What surface does the binder cover? It is a patch built mostly of strands and connecting loops, with a small helical piece at its edge. Tryptophans and other greasy side chains lie there beside acids and arginines, so a binder meets both oily and charged ground. The target is a phage head-tail adaptor from Corynebacterium, perhaps one domain of it, and the binder is an antibody Fv with a heavy and a light chain. No binding was measured: every structure and every outcome here is computed by a structure prediction model.

Target sequence: MIFTERITILRARIVDGEYGGKEEDWTNPVEIPVTFPVSVQPVGSEETESAASHQVSDKWRVFSEPPNLIEELRPTDRVRVDTWGGIELDVAARPLHWRTEFLAHTECDLEVIRGARRN

Starting binder, heavy then light chain: VH: QVQLQESGGGLVQPRGSLKLSCAASGFTFSDYEMNWVRQAPGKGLEWVARILDKKLEYATYYADSVRDRFTISRDDSQSMLYLQMNNLKTEDTGIYYCVRQNYGGGMDYWGQGTTLTVSS VL: DIQLTQSPSSLAVSAGEKVTMNCKSSQNGALALIVLLLTAWYRQKPGQSPKLLIYWLSNRYSGVPDRFTGSGSGTDFTLTISSVQAEDLAVYYCKQGLRNYTFGGGTKLEIK

The predicted pose of the binder on its target:
Amino acid sequence: MIFTERITILRARIVDGEYGGKEEDWTNPVEIPVTFPVSVQPVGSEETESAASHQVSDKWRVFSEPPNLIEELRPTDRVRVDTWGGIELDVAARPLHWRTEFLAHTECDLEVIRGARRN
Amino acid sequence: QVQLQESGGGLVQPRGSLKLSCAASGFTFSDYEMNWVRQAPGKGLEWVARILDKKLEYATYYADSVRDRFTISRDDSQSMLYLQMNNLKTEDTGIYYCVRQNYGGGMDYWGQGTTLTVSS
Amino acid sequence: DIQLTQSPSSLAVSAGEKVTMNCKSSQNGALALIVLLLTAWYRQKPGQSPKLLIYWLSNRYSGVPDRFTGSGSGTDFTLTISSVQAEDLAVYYCKQGLRNYTFGGGTKLEIK
Repeated sequence: MIFTERITILRARIVDGEYGGKEEDWTNPVEIPVTFPVSVQPVGSEETESAASHQVSDKWRVFSEPPNLIEELRPTDRVRVDTWGGIELDVAARPLHWRTEFLAHTECDLEVIRGARRN
Repeated sequence: QVQLQESGGGLVQPRGSLKLSCAASGFTFSDYEMNWVRQAPGKGLEWVARILDKKLEYATYYADSVRDRFTISRDDSQSMLYLQMNNLKTEDTGIYYCVRQNYGGGMDYWGQGTTLTVSS
Repeated sequence: DIQLTQSPSSLAVSAGEKVTMNCKSSQNGALALIVLLLTAWYRQKPGQSPKLLIYWLSNRYSGVPDRFTGSGSGTDFTLTISSVQAEDLAVYYCKQGLRNYTFGGGTKLEIK
């Protein structure tokens, strides 16, 4: 596995909603740069089905380069892949942190955001 | 107000060298990726080179047509972008644009360009 | 590297008409959706530098009139001008790429 990508965590600001609840505001998210390389790999049923009929993938997984952990990453964040022209992906599941001696790393499922992108 | 001003173009013989400069102002230069894009006379746009910012270790990417001949670099303290061009060929002739890239994929500000002519 | 094929290479229409121009990408496989979403469109008026119109496939850049619409699916994507105006005389370029970028060959739009 080669760790050649750089990512930034994007986190919505929390604002008051019209009905008194809290809402996510994505117009100017908090940006938390990840200071170490990562690998972003395609995952899902497309890998298992498709030697003959290449399918596009909307499911991805990020792996941090050992021994680094992406401890700041939350299930509600988005991830911007800065080395991929700044494409944004949703965090699709809770980050999994492996805290082993030599291979400490984070794995996190990501998903392509469907629909119109905000500014 | 964002401004990009290229300079250093001129007439050069084949296999010669030339360095282009781009002065940036009106934004925090160190926060942005930068590109060079060129346009041969009467032709379309051709991406040349890209340089990332400091937090991404100034990683560089080049079009195949210029790899090993051109070097993109930047000086964040002076807000300058550079393109060192070696072993120039007649097909390198054109207008060279300094281009800012915004996160989210758009090349949102372009300079007016500087003209390189490679002619024997 | 990604190859982008723009069509038509040129067209002429009357003011007020709808125009659609196309771009086709050679990028398929797992990365095709990512690359599609990174599509941008640029307008270059005669004697001027290019200007960004559309980024992220379908987002209009600040100050771009809403008559300009970007869309696409798979390897095919389009720029549509719903009611062409005289100032829309230009060459239009699509762009894609992850680390390395590629421009399409351009579509020249003339107003009759």

How does the starting binder sit on this patch in the model? Residues are numbered sequentially along each chain. Heavy CDR-H2 works the charged side: Glu57 forms a salt bridge with target Arg6, and Leu56 packs on Arg6 and Asp82. Light CDR-L1 lays leucines and an isoleucine over target Trp60, Trp84 and Ile87. In light CDR-L3, Leu98 rests on Trp84 and Arg99 pairs with Glu5. This is the first parent sequence.

What follows from heavy Gly104Asn/light Leu31Tyr, one mutation in CDR-H3 and one in CDR-L1? The modelled interface improves, and the pair enters the parent sequence. Light Leu31 packs on target Trp60 and Trp84, and Tyr31 does the same. Heavy residue 104 only grazes Gly85 either way. An aromatic ring probably suits two tryptophans, but the mutations come together, so neither can be given the credit.

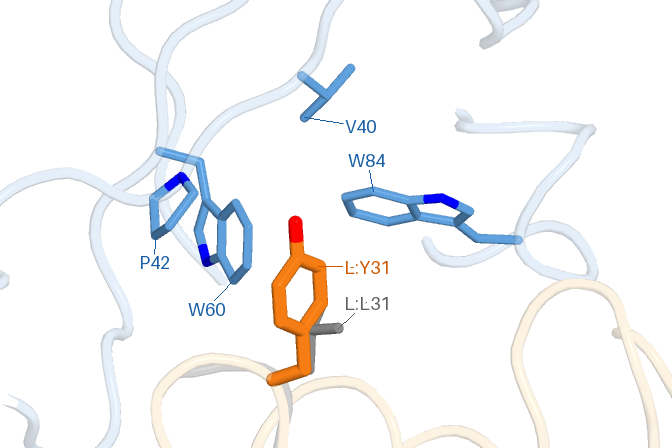
Light Leu31Tyr beside target Val40, Pro42, Trp60 and Trp84, with the old side chain gray, the new one orange and the target blue. In every panel, a dashed line is a polar contact in that particular model; the description keeps to bonds found in a majority of the models.

How does light Leu98Val, in CDR-L3, compare with the parent sequence? It is predicted to destabilize the complex severely, so the parent stays. Leu98 packs on target Trp84, whereas the model finds no dependable placement for Val98. Valine is smaller, and a likely reason is that it fills the space against the tryptophan less well.

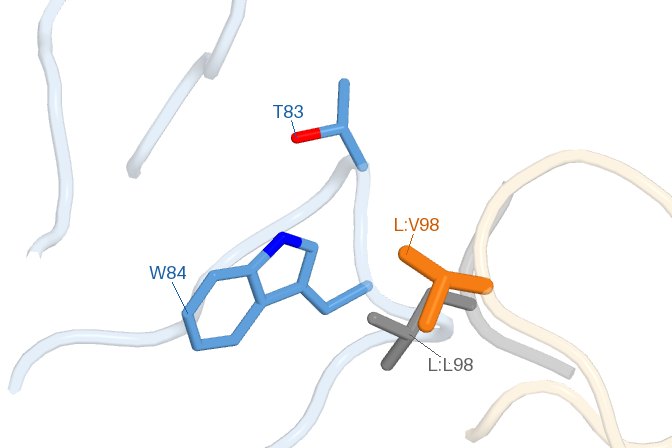
Light Leu98Val, drawn with target Thr83 and Trp84.

And heavy Gln101Phe, in CDR-H3? This mutation is predicted to stabilize the complex, and it joins the parent sequence. Gln101 makes only a glancing contact with target Gly85, while Phe101 packs on it. Heavy Leu52, Tyr61 and Tyr103 also gain contacts, with Arg6, Thr83 and Asp82 in turn, though a backbone hydrogen bond from heavy Gly105 to Gly85 disappears. The greasy ring probably covers this spot better than a polar amide.

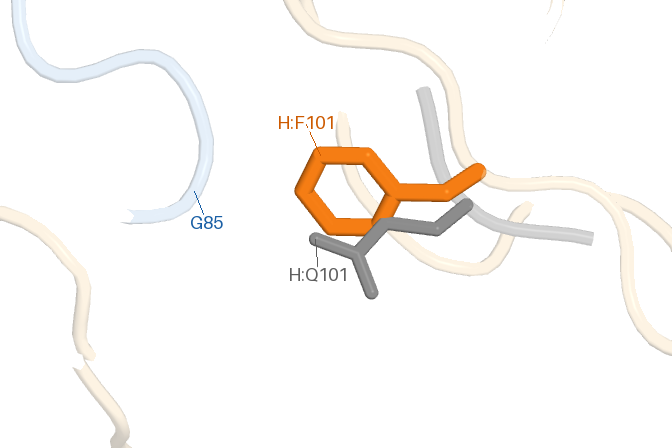
Heavy Gln101Phe, drawn with target Gly85.

Does light Tyr31Phe, which removes only a hydroxyl, change the picture? The modelled interface holds level, and the parent sequence keeps Tyr31. Both side chains pack on target Trp60 and Trp84. Small contacts shift elsewhere: light Leu33 regains Asp58, while heavy Leu52 loses Arg6 and light Leu37 loses Ile87. The ring they share seems to matter more here than the hydroxyl.

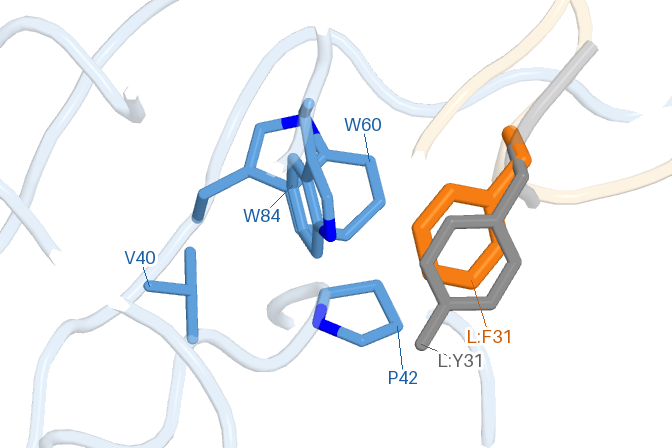
Light Tyr31Phe, drawn with target Val40, Pro42, Trp60 and Trp84.

What does heavy Glu33Asp do, shortening an acid in CDR-H1? Predicted stability is essentially unchanged, and the parent sequence stands. Glu33 brushes target Asp82, and the shorter Asp33 has no steady contact with the target. A slight touch between two acids is probably worth little, so losing it costs little.

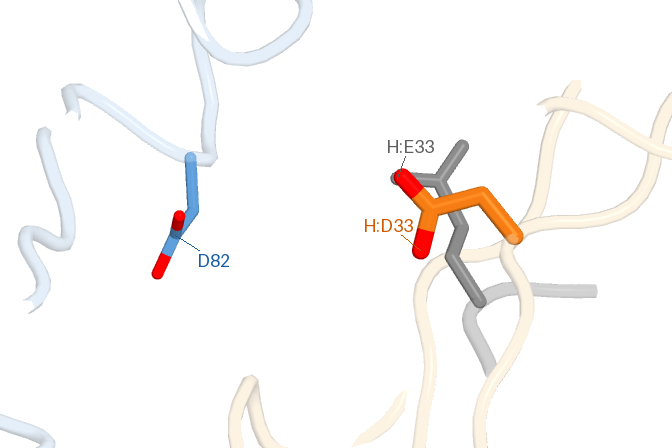
Heavy Glu33Asp, drawn with target Asp82.

What if a greasy CDR-L1 residue becomes charged, as in light Leu33Lys? The modelled interface improves, and Lys33 is carried forward. In the parent, Leu33 packs on target Val112. Lys33 instead forms a salt bridge with Asp58 and packs on Ile113. Nearby, heavy Asn104 gains a hydrogen bond to the backbone of Arg117, and light Trp56 shifts from Arg117 onto Gly115 and Ala116. The pairing of opposite charges is the likeliest reason for the gain.

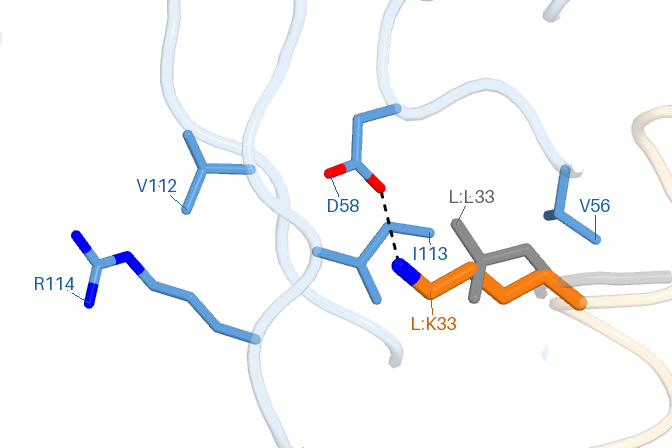
Light Leu33Lys, drawn with target Val56, Asp58, Val112, Ile113 and Arg114.

How does heavy Tyr103His, in CDR-H3, fare? The modelled interface deteriorates, and Tyr103 remains in the parent sequence. Tyr103 packs on target Arg80, Asp82, Gly85 and Gly86 and hydrogen-bonds to Asp82; His103 keeps only Arg80. Heavy Asn104 also loses its hydrogen bond to Arg117. The smaller ring probably cannot cover the same ground.

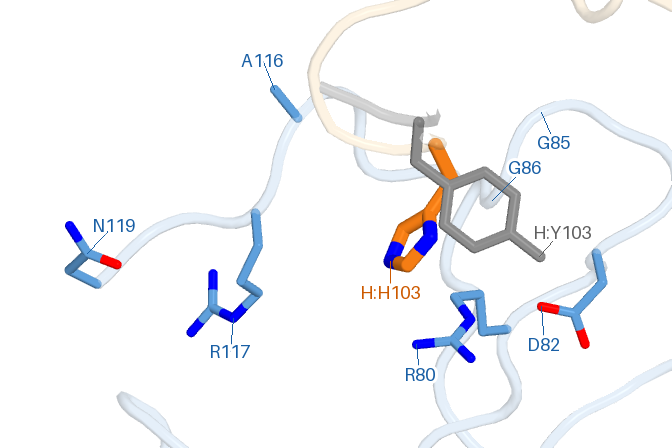
Heavy Tyr103His, drawn with target Arg80, Asp82, Gly85, Gly86, Ala116, Arg117 and Asn119.

What comes of light Ala32Pro, in the middle of CDR-L1? It is predicted to destabilize the complex by a wide margin, so the parent sequence is kept. Ala32 has no steady contact, and Pro32 actually adds packing on target Val56. Against that, heavy Asn104 loses its bond to Arg117 and light Trp56 loses Ile87. These changes hardly account for so large a drop; proline is stiffer than alanine and may disturb the loop.

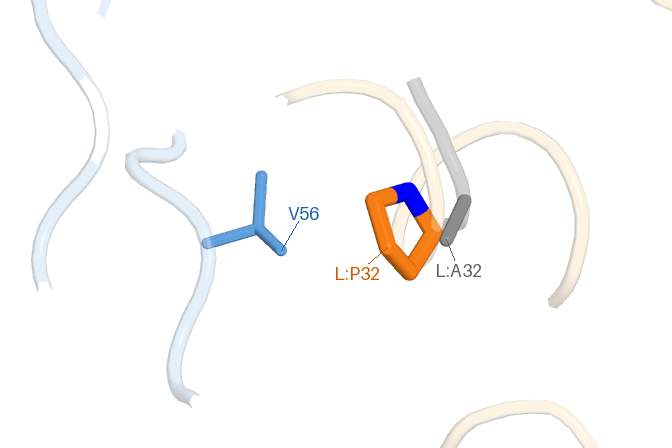
Light Ala32Pro, drawn with target Val56.

Is light Leu37Thr, also in CDR-L1, any different from its parent? Hardly: the modelled interface is on a par with before, and Leu37 stays. Leu37 packs on target Ile87 and Ile113, and Thr37 keeps only Ile87. The contact with Ile113 is apparently not critical from this position, perhaps because light Lys33 also packs there.

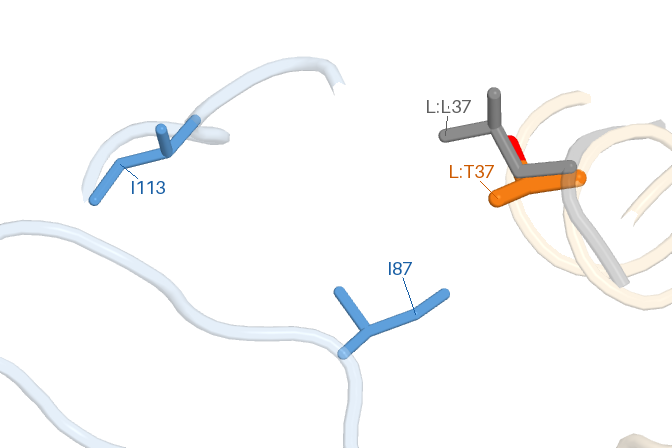
Light Leu37Thr, drawn with target Ile87 and Ile113.

Where does heavy Tyr32Met, in CDR-H1, leave the complex? About where it was, with no predicted gain or loss, and the parent sequence is untouched. Neither Tyr32 nor Met32 has a steady contact with the target, which probably explains why the exchange matters so little.

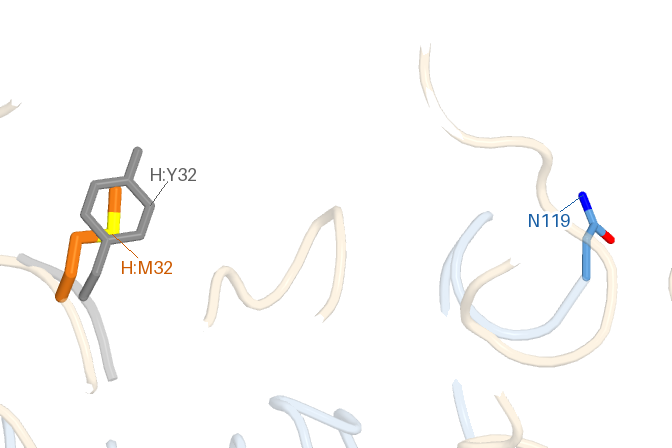
Heavy Tyr32Met, drawn with target Asn119.

Light Leu98 comes up again, this time as Leu98Ile: what does the model say? The two are predicted to be equally stable, and Leu98 remains. Both pack on target Trp84, and light Leu38 picks up Gly85. Isoleucine has as many carbons as leucine, one more than valine, so the earlier failure of Val98 plausibly reflects lost size.

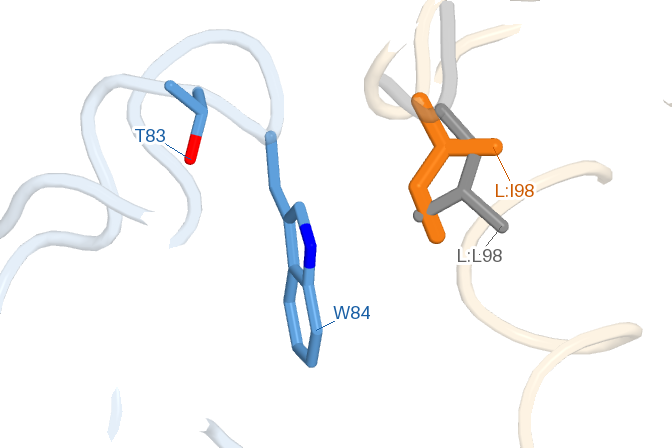
Light Leu98Ile, drawn with target Thr83 and Trp84.

What does light Arg99Thr do, trading a charged CDR-L3 residue for a small polar one? It is predicted to stabilize the complex, and Thr99 enters the parent sequence. Arg99 has a salt bridge with target Glu5. Thr99 gives that up but hydrogen-bonds to Glu5 and Trp84 and packs on Glu5, and the backbone bond to Thr83 survives. A compact polar side chain seems to fit here better than a long charged one.

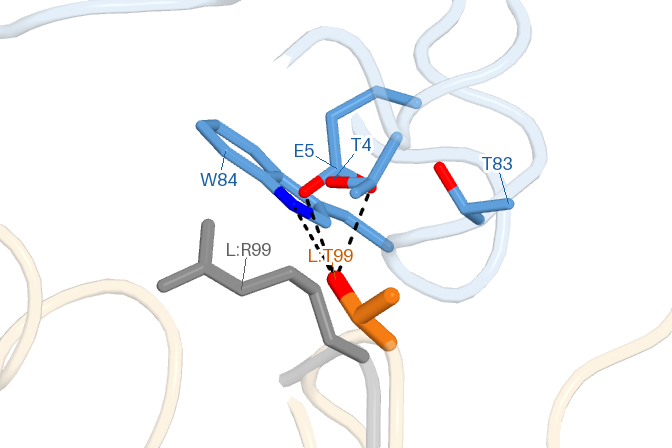
Light Arg99Thr, drawn with target Thr4, Glu5, Thr83 and Trp84.

How does the round with heavy Tyr103Phe/light Leu38Ser turn out? The modelled interface deteriorates sharply, and both mutations are dropped. Phe103 keeps target Arg80 but loses Asp82, Gly85 and Gly86, along with the hydrogen bond to Asp82. Leu38 packs on Trp84, Gly85 and Ile87, which Ser38 scarcely reaches. Lost polarity at one site and lost greasy bulk at the other could both contribute; this round cannot separate them.

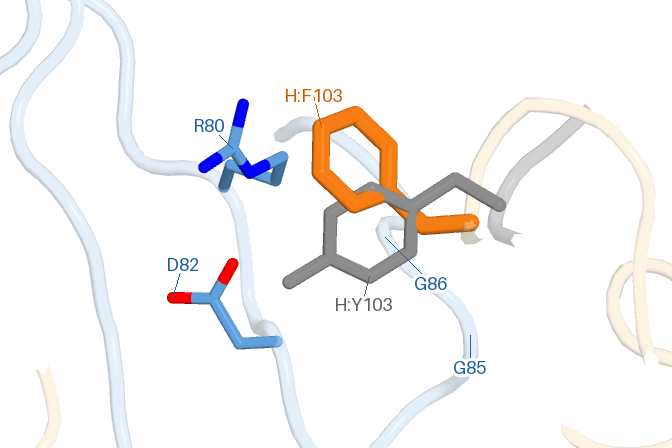
Heavy Tyr103Phe, drawn with target Arg80, Asp82, Gly85 and Gly86.

What about heavy Phe101Tyr, which adds a hydroxyl in CDR-H3? Nothing much changes in predicted stability, and Phe101 is retained. Phe101 packs on target Gly85, while Tyr101 touches it more lightly. Either aromatic ring appears acceptable here.

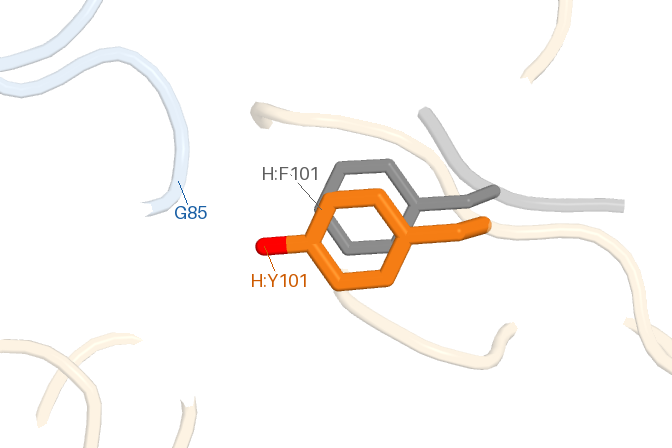
Heavy Phe101Tyr, drawn with target Gly85.

And heavy Leu56Tyr, in CDR-H2? It is predicted to destabilize the complex, so Leu56 stays in the parent sequence. Yet Tyr56 looks busier: it packs on target Arg6, Pro33 and Asp82 and hydrogen-bonds to Thr8 and Asp82. What goes missing is the hydrogen bond from residue 56's backbone to Arg6, plus heavy Glu57's packing on Thr35. The contacts do not settle the matter, though tyrosine's extra bulk may be poorly accommodated.

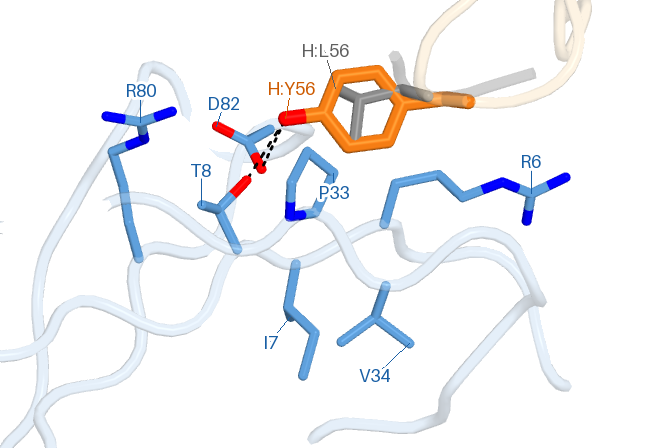
Heavy Leu56Tyr, drawn with target Arg6, Ile7, Thr8, Pro33, Val34, Arg80 and Asp82.

What is the result of light Tyr31Leu/Thr99Arg, which restores the starting residues at both positions? The modelled interface deteriorates greatly, and the parent sequence is unchanged. Tyr31 hydrogen-bonds to the backbone of target Val40 and packs on Pro42, Trp60 and Trp84; Leu31 keeps only the tryptophans. Thr99 loses its bonds to Glu5 and Trp84, and Arg99 merely skims Thr83. Lost aromatic and polar contacts may both matter, but their shares are unknown.

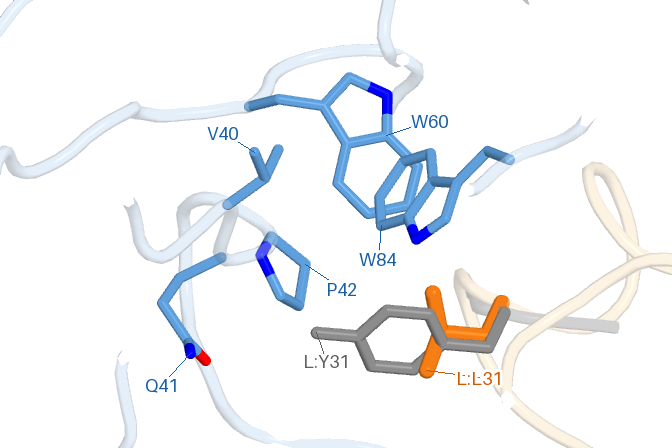
Light Tyr31Leu, drawn with target Val40, Gln41, Pro42, Trp60 and Trp84.

Which sequence stands as the best overall? It is the parent carrying heavy Gln101Phe/Gly104Asn and light Leu31Tyr/Leu33Lys/Arg99Thr, predicted to be far more stable in complex than the starting binder.

Best design, heavy then light chain: VH: QVQLQESGGGLVQPRGSLKLSCAASGFTFSDYEMNWVRQAPGKGLEWVARILDKKLEYATYYADSVRDRFTISRDDSQSMLYLQMNNLKTEDTGIYYCVRFNYNGGMDYWGQGTTLTVSS VL: DIQLTQSPSSLAVSAGEKVTMNCKSSQNGAYAKIVLLLTAWYRQKPGQSPKLLIYWLSNRYSGVPDRFTGSGSGTDFTLTISSVQAEDLAVYYCKQGLTNYTFGGGTKLEIK

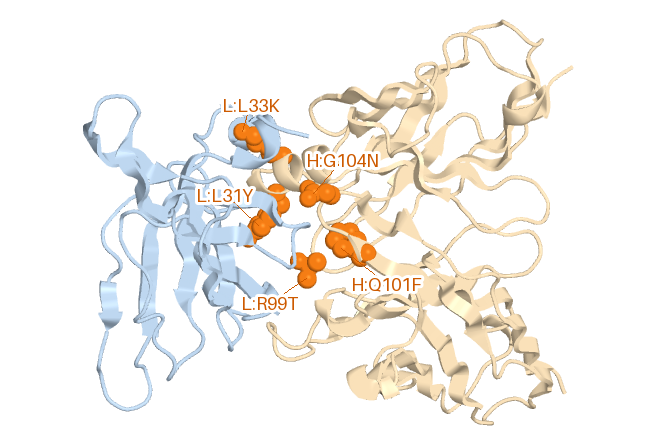
The whole final complex, target pale blue and binder pale orange, with side chains that differ from the start as orange spheres.

What, then, does this target want from a binder? The predictions favor a greasy side chain of full size at light 98, against Trp84: leucine or isoleucine, not valine. They favor lysine at light 33, facing Asp58, and a small polar threonine at light 99, near Glu5, over arginine. At light 31 an aromatic ring looks suitable, with tyrosine and phenylalanine level, though the evidence against leucine comes only from paired mutations. On the heavy chain, position 101 favors phenylalanine or tyrosine over glutamine beside Gly85. Position 103 favors tyrosine, which reaches Asp82 and the glycines; histidine is worse, and phenylalanine is doubtful because it was tried only alongside light Leu38Ser. Leucine is the better choice at heavy 56, even though tyrosine makes more side-chain contacts. Proline at light 32 is best avoided. Heavy 32, heavy 33 and light 37 tolerate the changes tried, so they offer room for other needs. The broader lesson is to match size and charge to each spot, and not to judge a mutation by the number of contacts alone.